Scientist: The target is an F-box associated domain-containing protein from Brassica, possibly just one domain of it. What is its site like?

Colleague: It is mostly a surface of beta strands, with aromatic and aliphatic side chains and a few charged ones. Every structure and outcome we discuss is computed rather than measured.

Scientist: Here is the target sequence: MLISKRCVNECVVDDVLYSHDRVMNTLRAYDPNQKSWRVVEGVEELLARTICSDWSYTVRYGGNLALLFRRPGEIWCAEISLERRLGGEIWGKLSGVIRF

And here is the starting design, an 82-residue minibinder: QSRSLSLLYLPIRVLLKEAIEALMKGSSDEEEEAEYQMKEIKRMAKKYVKKNGPNPDLEKFVKAVEKMFYKKDFNEYLKLLQ

The two are predicted to dock like this:
């Protein structure tokens, strides 16, 4: 393959493993006690912008998660803060986005 | 440096790693891929400078990336990816 598609869809933030499921287009946090994934709420609109991207990375940025992905003519860097709420839900909040 | 510069370096470090890995493989296809990544790094740096003004450290970094590409000397640059 002359130019390969490149994706790294997992990272650890504050000892929690997160994964961007590109098939279901969800951000998930692994719960080691239940050995299962929990969907991160609140970032659905951001994730919708990644659907056709052929280049994406999920990386730790300080205490937050950064989602890097390509769109035509630009690369997006979206910073997501993560919060566990009272019901055990994990919520993501877009705390900043820069397009390059 | 500013938060926007810190966020710029996240994709730049990824693209630099991809370029180094491609150049280490050494085929003409991999050199074309590395050239693409280098062009992307330069484009993003130009866009940052257009919005935020010149940054001497960023300019120095971009020139070093160009030098790495032409000389195919990766040892110093691999340290930056650690």
């Amino acid at each position: 393959m002359l130019i390969s598609k490149r994706c790294v869809n997992e990272c650890v933030v504050d000892d929690v493993l997160y994964s961007h499921d590109r098939v279901m287009n969800t951000l998930r946090a692994y719960d080691p006690n239940q050995k299962s994934w929990r969907v991160v709420e609140g970032v659905e609109e951001l994730l919708a912008r990644t659907i056709c991207s052929d280049w994406s990375y999920t990386v730790r940025y300080g205490g937050n998660l950064a989602l890097l992905f390509r769109r035509p003519g630009e690369i997006w860097c979206a910073e997501i803060s993560l919060e566990r709420r009272l019901g055990g839900e994990i919520w993501g909040k877009l705390s900043g986005v820069i397009r390059f | 440096q500013s938060r926007s510069l810190s966020l710029l370096y996240l994709p730049i470090r990824v693209l630099l790693k991809e370029a180094i890995e491609a150049l280490m493989k050494g085929s003409s296809d991999e050199e074309e891929e590395a050239e693409y990544q280098m062009k992307e790094i330069k484009r993003m740096a130009k866009k940052y400078v257009k919005k935020n003004g010149p940054n001497p450290d960023l300019e120095k970094f971009v020139k070093a990336v160009e030098k790495m590409f032409y000389k195919k000397d990766f040892n110093e640059y691999l340290k930056l990816l650690q």

How do they meet?

Colleague: Binder helix 1 lays L7, L8, L10, P11, V14 and L15 across a patch including the target's W55, Y61, L68 and F100. Binder R3 pairs with target E79, and binder E21 and E33 with target R6. Helix 2 brings R43, M44 and K47 around target F100.

Scientist: The first round makes E33S, E40D and K47L, all in helix 2. What happens?

Colleague: Predicted affinity falls sharply, and the binder has no reliable placement. E33 had a salt bridge to target R6, K47 rested on target F100, and E40 grazed target R70 and I75. Losing the bridge may matter, but the three effects cannot be separated.

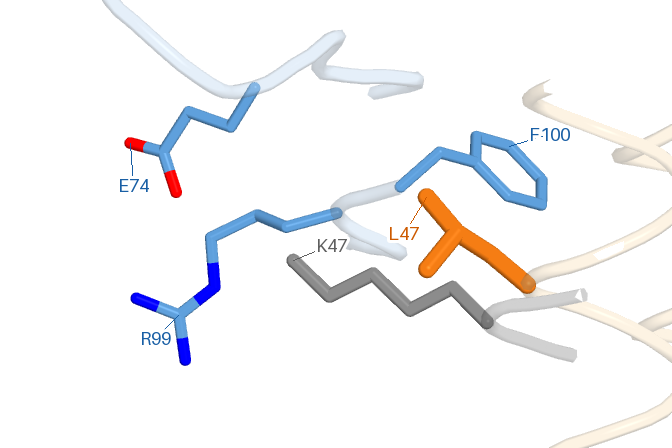
K47L near target E74, R99 and F100, with the old side chain gray, the new one orange and target residues blue. Dashes in these pictures mark polar contacts in a single prediction; the discussion ignores those that don't recur across predictions.

Scientist: What about S4T, L8M, L10S and V14P in helix 1?

Colleague: The predicted effect is strongly negative, with no dependable pose. S4 was peripheral, but L8 covered target F100, L10 target Y61 and L68, and V14 target W55 and Y57. Serine offers less hydrophobic surface, and another proline may distort the helix.

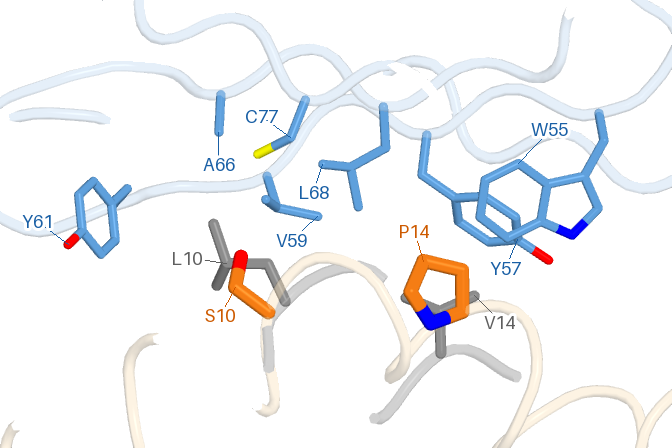
L10S and V14P laid onto the earlier pose, with target W55, Y57, Y61 and L68.

Scientist: And E40D by itself?

Colleague: Predicted affinity is lower. Where glutamate only brushed the target, aspartate forms a salt bridge with its R70 and touches its I75. However, binder R43 now sits near the like-charged R70, binder P11 loses target I75, and binder V14 loses target W55. Those costs may outweigh the new bridge.

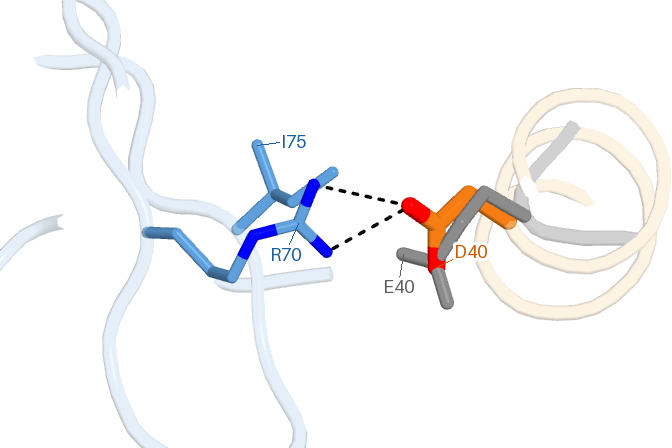
E40D with target R70 and I75.

Scientist: How does E18I fare in helix 1?

Colleague: It is expected to reduce affinity. Glutamate hydrogen-bonded to target W55 and Y57, whereas isoleucine simply lies against target R6 and W55. Binder R43 also loses its bond to the backbone of target G73. In this background, the new packing apparently fails to repay those losses.

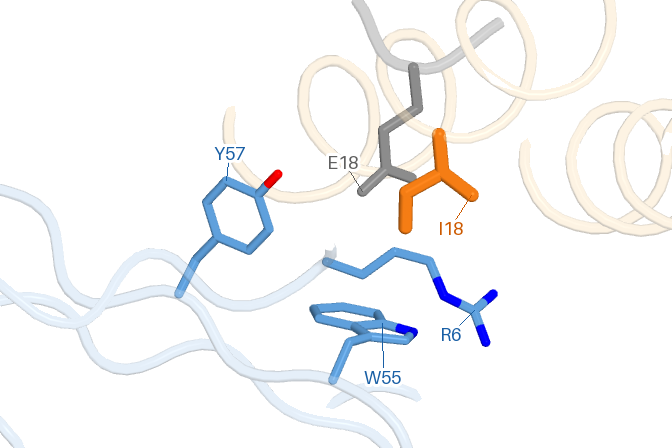
E18I with target R6, W55 and Y57.

Scientist: Next come L7A, L15Y and E21S in helix 1, with E40Q in helix 2.

Colleague: Predicted affinity is far lower, and no convincing complex emerges. L7 covered target Y61, C77 and I98, L15 met target W55, and E21 paired with target R6, while E40 made little contact. Shrinking L7 and neutralizing E21 are both plausible causes.

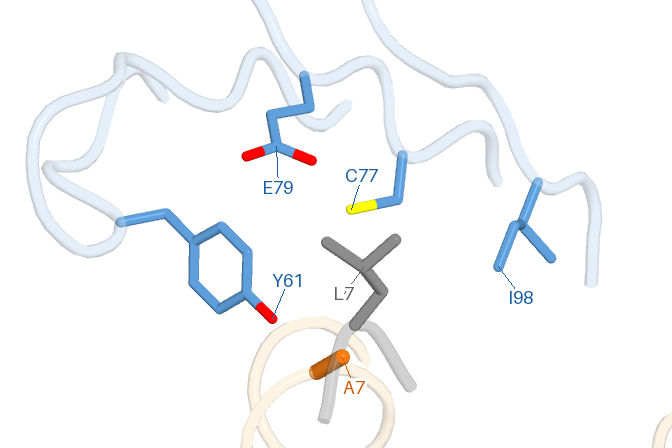
L7A laid onto the earlier pose, with target Y61, C77, E79 and I98.

Scientist: What does E21V do alone?

Colleague: Its predicted effect is strongly negative. Valine cannot keep the salt bridge to target R6, and the binder's placement becomes uncertain. This position may need glutamate's charge, its reach or its greater ease in a helix.

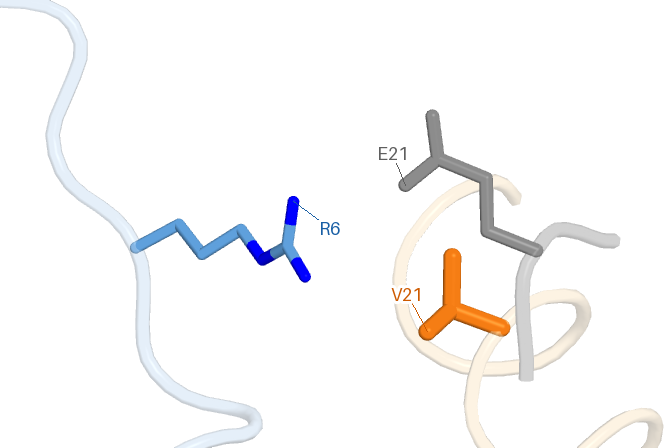
E21V with target R6.

Scientist: Suppose we combine R3H, L10K, E18M and K47V.

Colleague: Predicted affinity falls steeply, leaving no trustworthy contacts to read. Histidine probably weakens the pairing with target E79, and lysine puts a charge where L10 met target Y61 and L68. E18's hydrogen bonds and K47's contact with target F100 are also at stake.

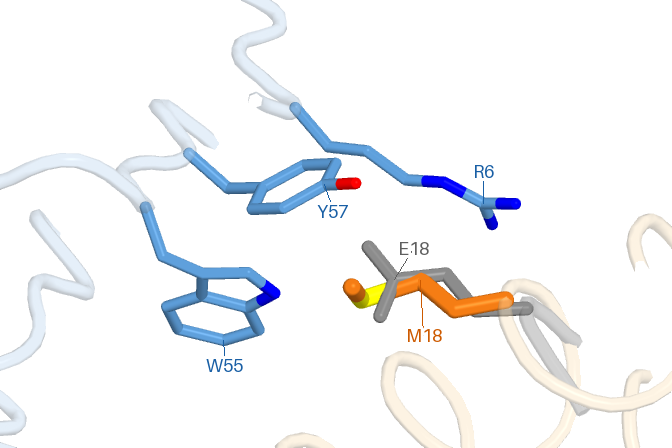
E18M laid onto the earlier pose, with target R6, W55 and Y57.

Scientist: What about Y36F in helix 2?

Colleague: Predicted affinity rises, so this becomes the best design so far and Y36F is carried forward. With or without its hydroxyl, the ring only grazes target R70, and binder E18 loses its packing against target R6. The contacts do not explain the gain.

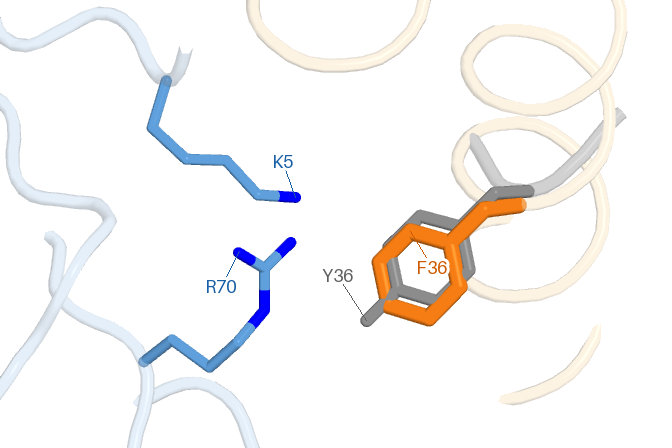
Y36F with target K5 and R70.

Scientist: On that design, what does R3K do near the start of helix 1?

Colleague: It is expected to reduce affinity greatly. Arginine had a salt bridge to target E79, and the variant has no reliable pose. Lysine is shorter but keeps the positive charge, so the size of the drop is unexplained.

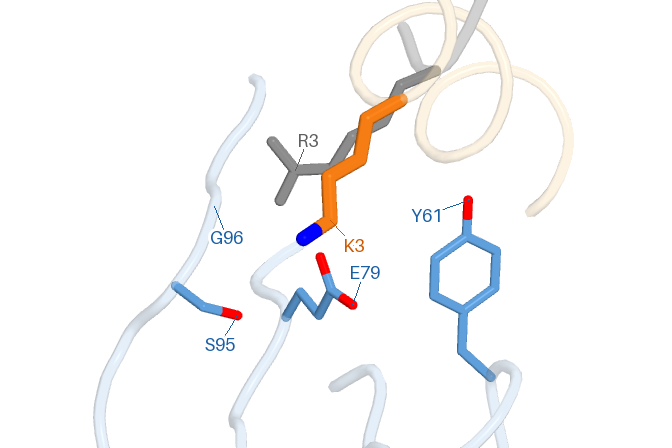
R3K with target Y61, E79, S95 and G96.

Scientist: And R3K together with E18M, E40D and M44I?

Colleague: Predicted affinity is far lower than for the best design so far, and the placement is unresolved. Methionine cannot reproduce E18's bonds to target W55 and Y57, and branched isoleucine may fit poorly where M44 met target I75 and F100. R3K and E40D have each been unfavorable alone, so there are several suspects.

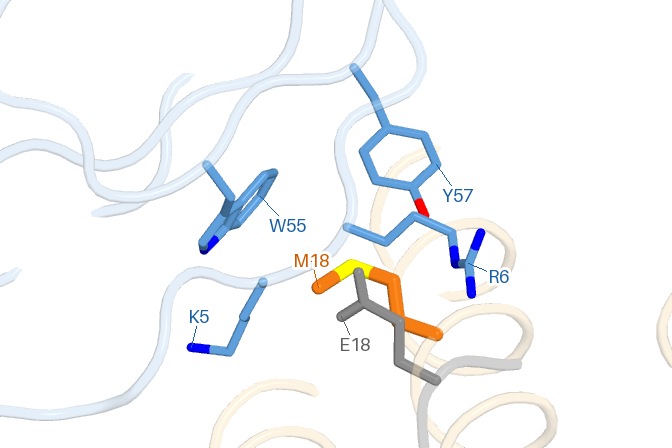
E18M with target K5, R6, W55 and Y57.

Scientist: How about S4N, L7Q and V14Q along helix 1?

Colleague: The predicted effect is strongly negative, without a credible bound arrangement. S4 hardly reached the target, but L7 and V14 covered hydrophobic surface, including its Y61, I98 and Y57. Burying polar amides there is probably costly unless they find hydrogen-bond partners.

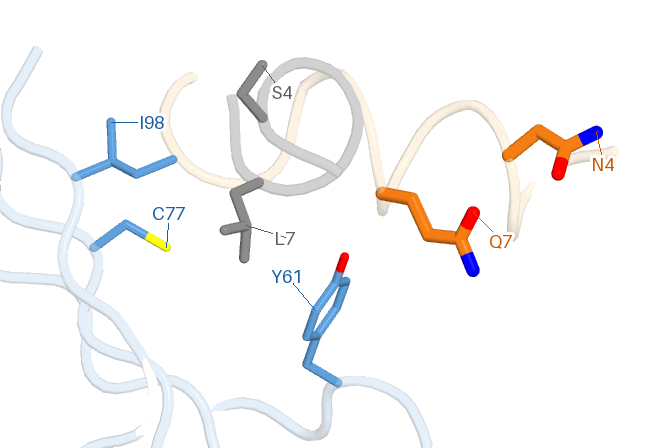
L7Q and S4N laid onto the earlier pose, with target Y61, C77 and I98.

Scientist: This round has R3K, P11A and E18L, plus Q82N at the binder's tail.

Colleague: Predicted affinity is essentially unchanged, and the mutations are not kept. K3 holds the bridge to target E79 and touches target Y61, so lysine can work here. A11 keeps target F100 but gives up L68 and I75, L18 trades hydrogen bonds for packing on target W55, and residue 82 still has no lasting contact. Elsewhere, binder L7 gains target F100 and binder Q37 bonds to target R70, while binder L10 loses target Y61. Gains and losses may cancel.

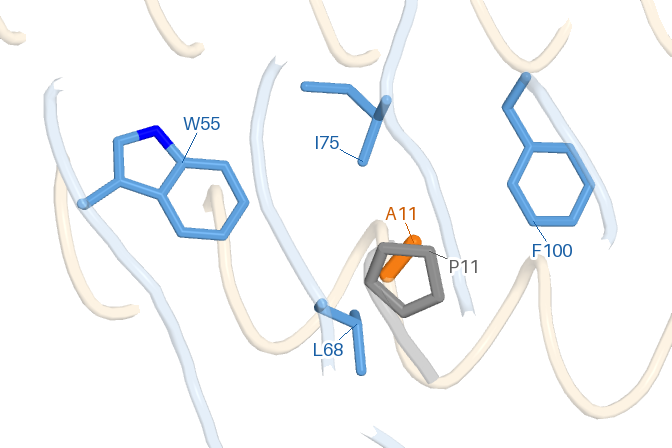
P11A with target W55, L68, I75 and F100.

Scientist: What follows from E18R, E33L and R43Y?

Colleague: Predicted affinity falls a long way, and the binder shifts. R18 lies against target V8 and Y57 without glutamate's hydrogen bonds, L33 meets target R6, and Y43 loses arginine's bonds to the backbone of target G73 and F100. Helix 1 finds new contacts but sheds others with target L68, I75 and W55, which suggests a poorer seating.

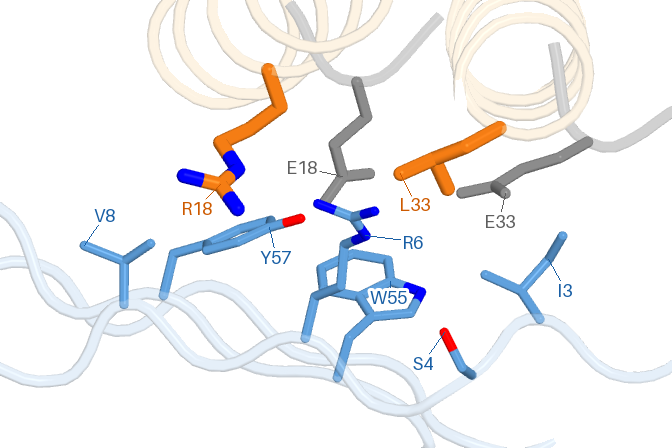
E18R and E33L with target I3, R6, V8, W55 and Y57.

Scientist: And S4W, E18L and M44F?

Colleague: They are expected to reduce affinity substantially, and no clear pose remains. Bulky rings replace S4, beside target I98, and M44, against target I75 and F100, so crowding is possible. E18L removes hydrogen bonds, though it was tolerated in another combination.

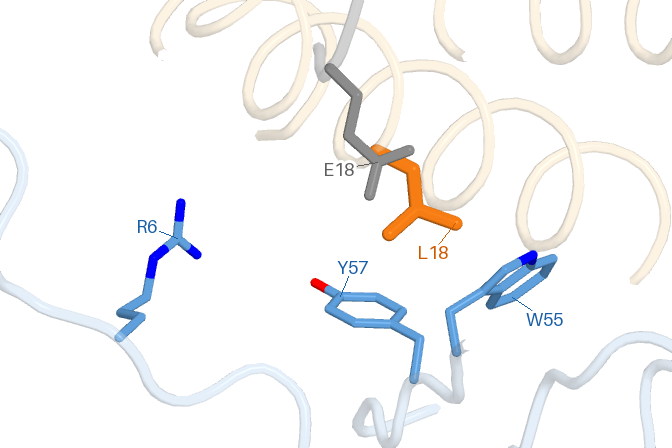
E18L with target R6, W55 and Y57.

Scientist: What about R3K, L7M and L10V?

Colleague: Predicted affinity is much lower, with the binder's position in doubt. The original residues met the target around E79, Y61 and L68. Valine shortens position 10 and suits helices less well, but R3K alone gave a large drop in this background, so neither hydrophobic swap can be judged.

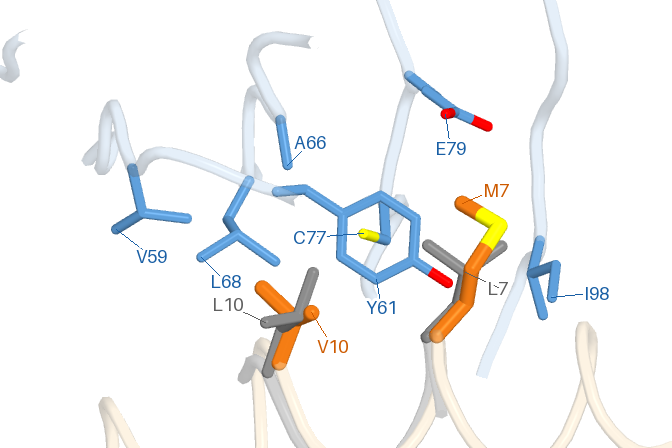
L7M and L10V with target V59, Y61, L68, C77 and I98.

Scientist: How does L8Y fare in helix 1?

Colleague: Its predicted effect is strongly negative. Leucine rested on target F100, and with tyrosine the binder cannot be placed reliably. The larger, more polar side chain may not fit beside that ring.

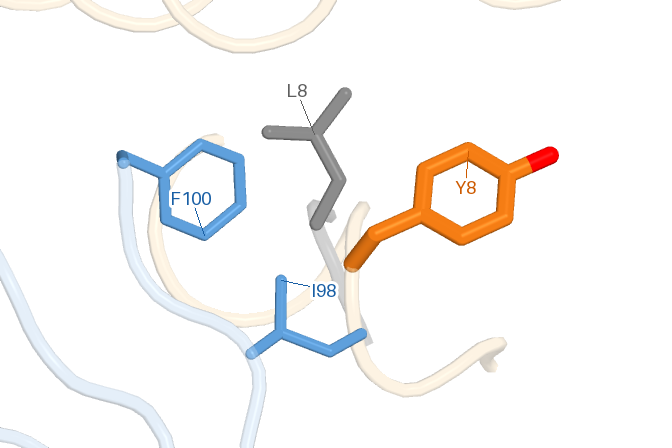
L8Y with target I98 and F100.

Scientist: Next are S4E, P11V and E18Q, all in helix 1.

Colleague: Predicted affinity is higher, and all three join Y36F in the best design so far. E4 now leans on target I98, V11 keeps proline's contacts with target L68, I75 and F100, and Q18 bonds to target W55 but no longer Y57. Binder L7 gains target F100, binder V14 takes over target L68 from L10, and binder K47 bonds to the backbone of target R99. Replacing proline restores a backbone NH and may steady the helix, though no variant isolates that.

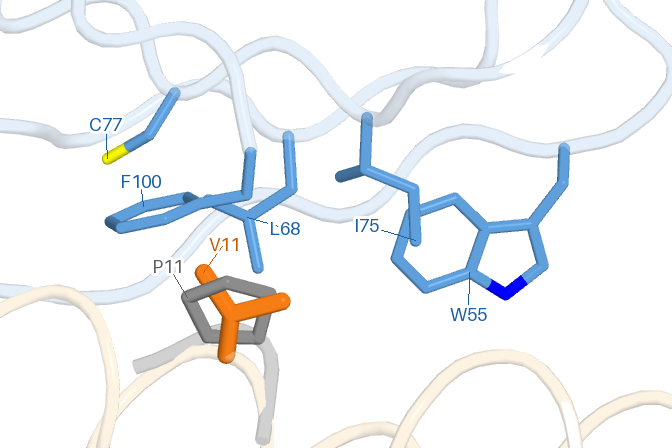
P11V with target W55, L68, I75, C77 and F100.

Scientist: From there, what do L7W, L10T and F36A do?

Colleague: Predicted affinity falls sharply. W7 adds target A66 and E79 to leucine's contacts, but T10 scarcely reaches target V59 and Y61, and A36 gives up the ring's packing on target R70. Binder V14 loses target W55, and Q18 loses its bond to it. Extra contact at one spot apparently cannot offset loosening elsewhere.

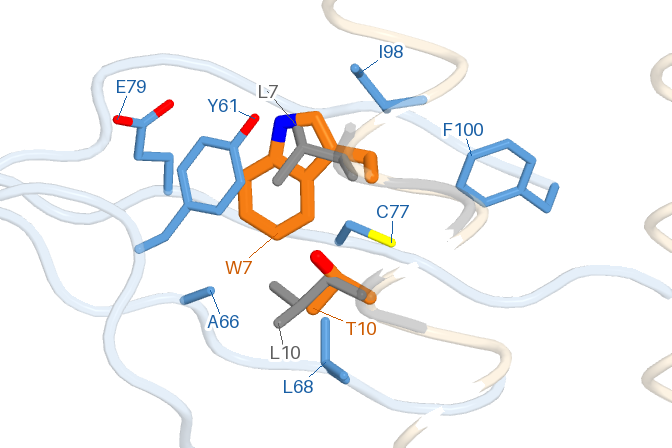
L7W and L10T with target Y61, A66, L68, C77, E79, I98 and F100.

Scientist: And R3K, L7M, L16A and Q18M in helix 1?

Colleague: Together they are expected to enhance affinity, and all are kept. K3 retains the bridge to target E79, and M7 adds E79 to leucine's contacts. M18 lies on target W55 without the hydrogen bond, and position 16 stays off the interface. Binder S6 bonds to target Y61, V11 gains target C77 and E21 gains target I3, while V14 loses target W55 and K47 its bond to target R99. Flexible methionines may help the helix settle, but the credit belongs to the set.

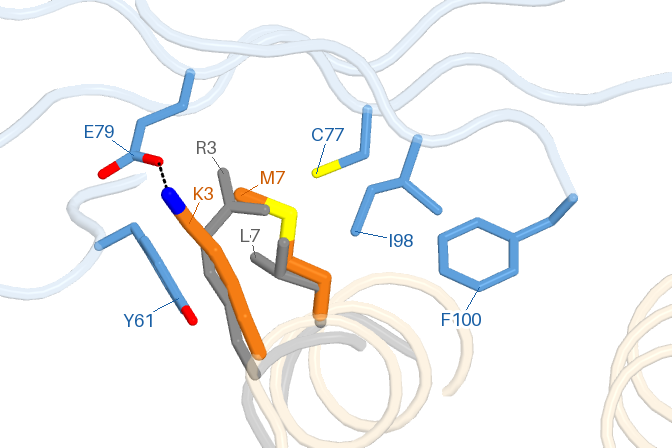
L7M and R3K with target Y61, C77, E79, I98 and F100.

Scientist: Which design is best overall?

Colleague: The one carrying R3K, S4E, L7M, P11V, L16A, E18M and Y36F. Its predicted affinity is far higher than the starting design's, and its interface is modelled with confidence. Its sequence is: QSKELSMLYLVIRVLAKMAIEALMKGSSDEEEEAEFQMKEIKRMAKKYVKKNGPNPDLEKFVKAVEKMFYKKDFNEYLKLLQ

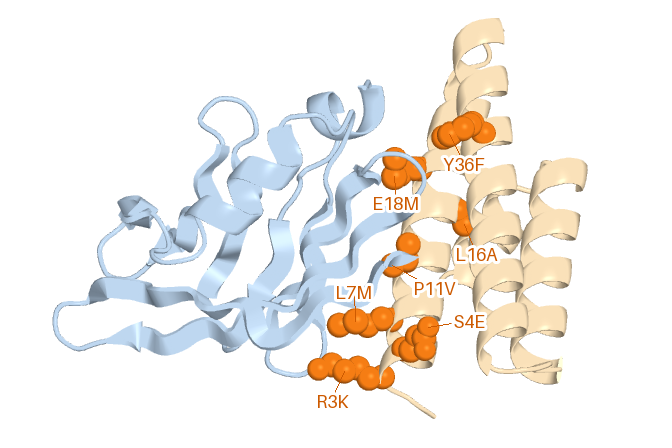
The whole final complex, with the target pale blue, the binder pale orange and side chains that differ from the start as orange spheres.

Scientist: So what does this target want from a binder?

Colleague: The predictions favor a helix with a continuous face of medium-sized hydrophobic side chains. Binder M7 spans the target's Y61, C77, I98 and F100, while binder L8, L10, V11 and V14 cover its F100, V59, L68 and Y57, and binder L15 and M18 meet its W55. At the ends, they favor a positive residue at binder position 3 facing target E79, and glutamate at 21. From helix 2, they favor F36 beside target R70, M44 and K47 against target F100, and R43 bonding to that residue's backbone.

They disfavor tyrosine at binder position 8, valine at 21 and aspartate at 40, as well as combinations that put polar residues at 7, 10 or 14 or add bulky rings to the interface. Positions 3 and 18 depend on context: lysine at 3 and a hydrophobic residue at 18 each lower predicted affinity as lone mutations, yet both features appear in the best design, so they should be judged together with their neighbors.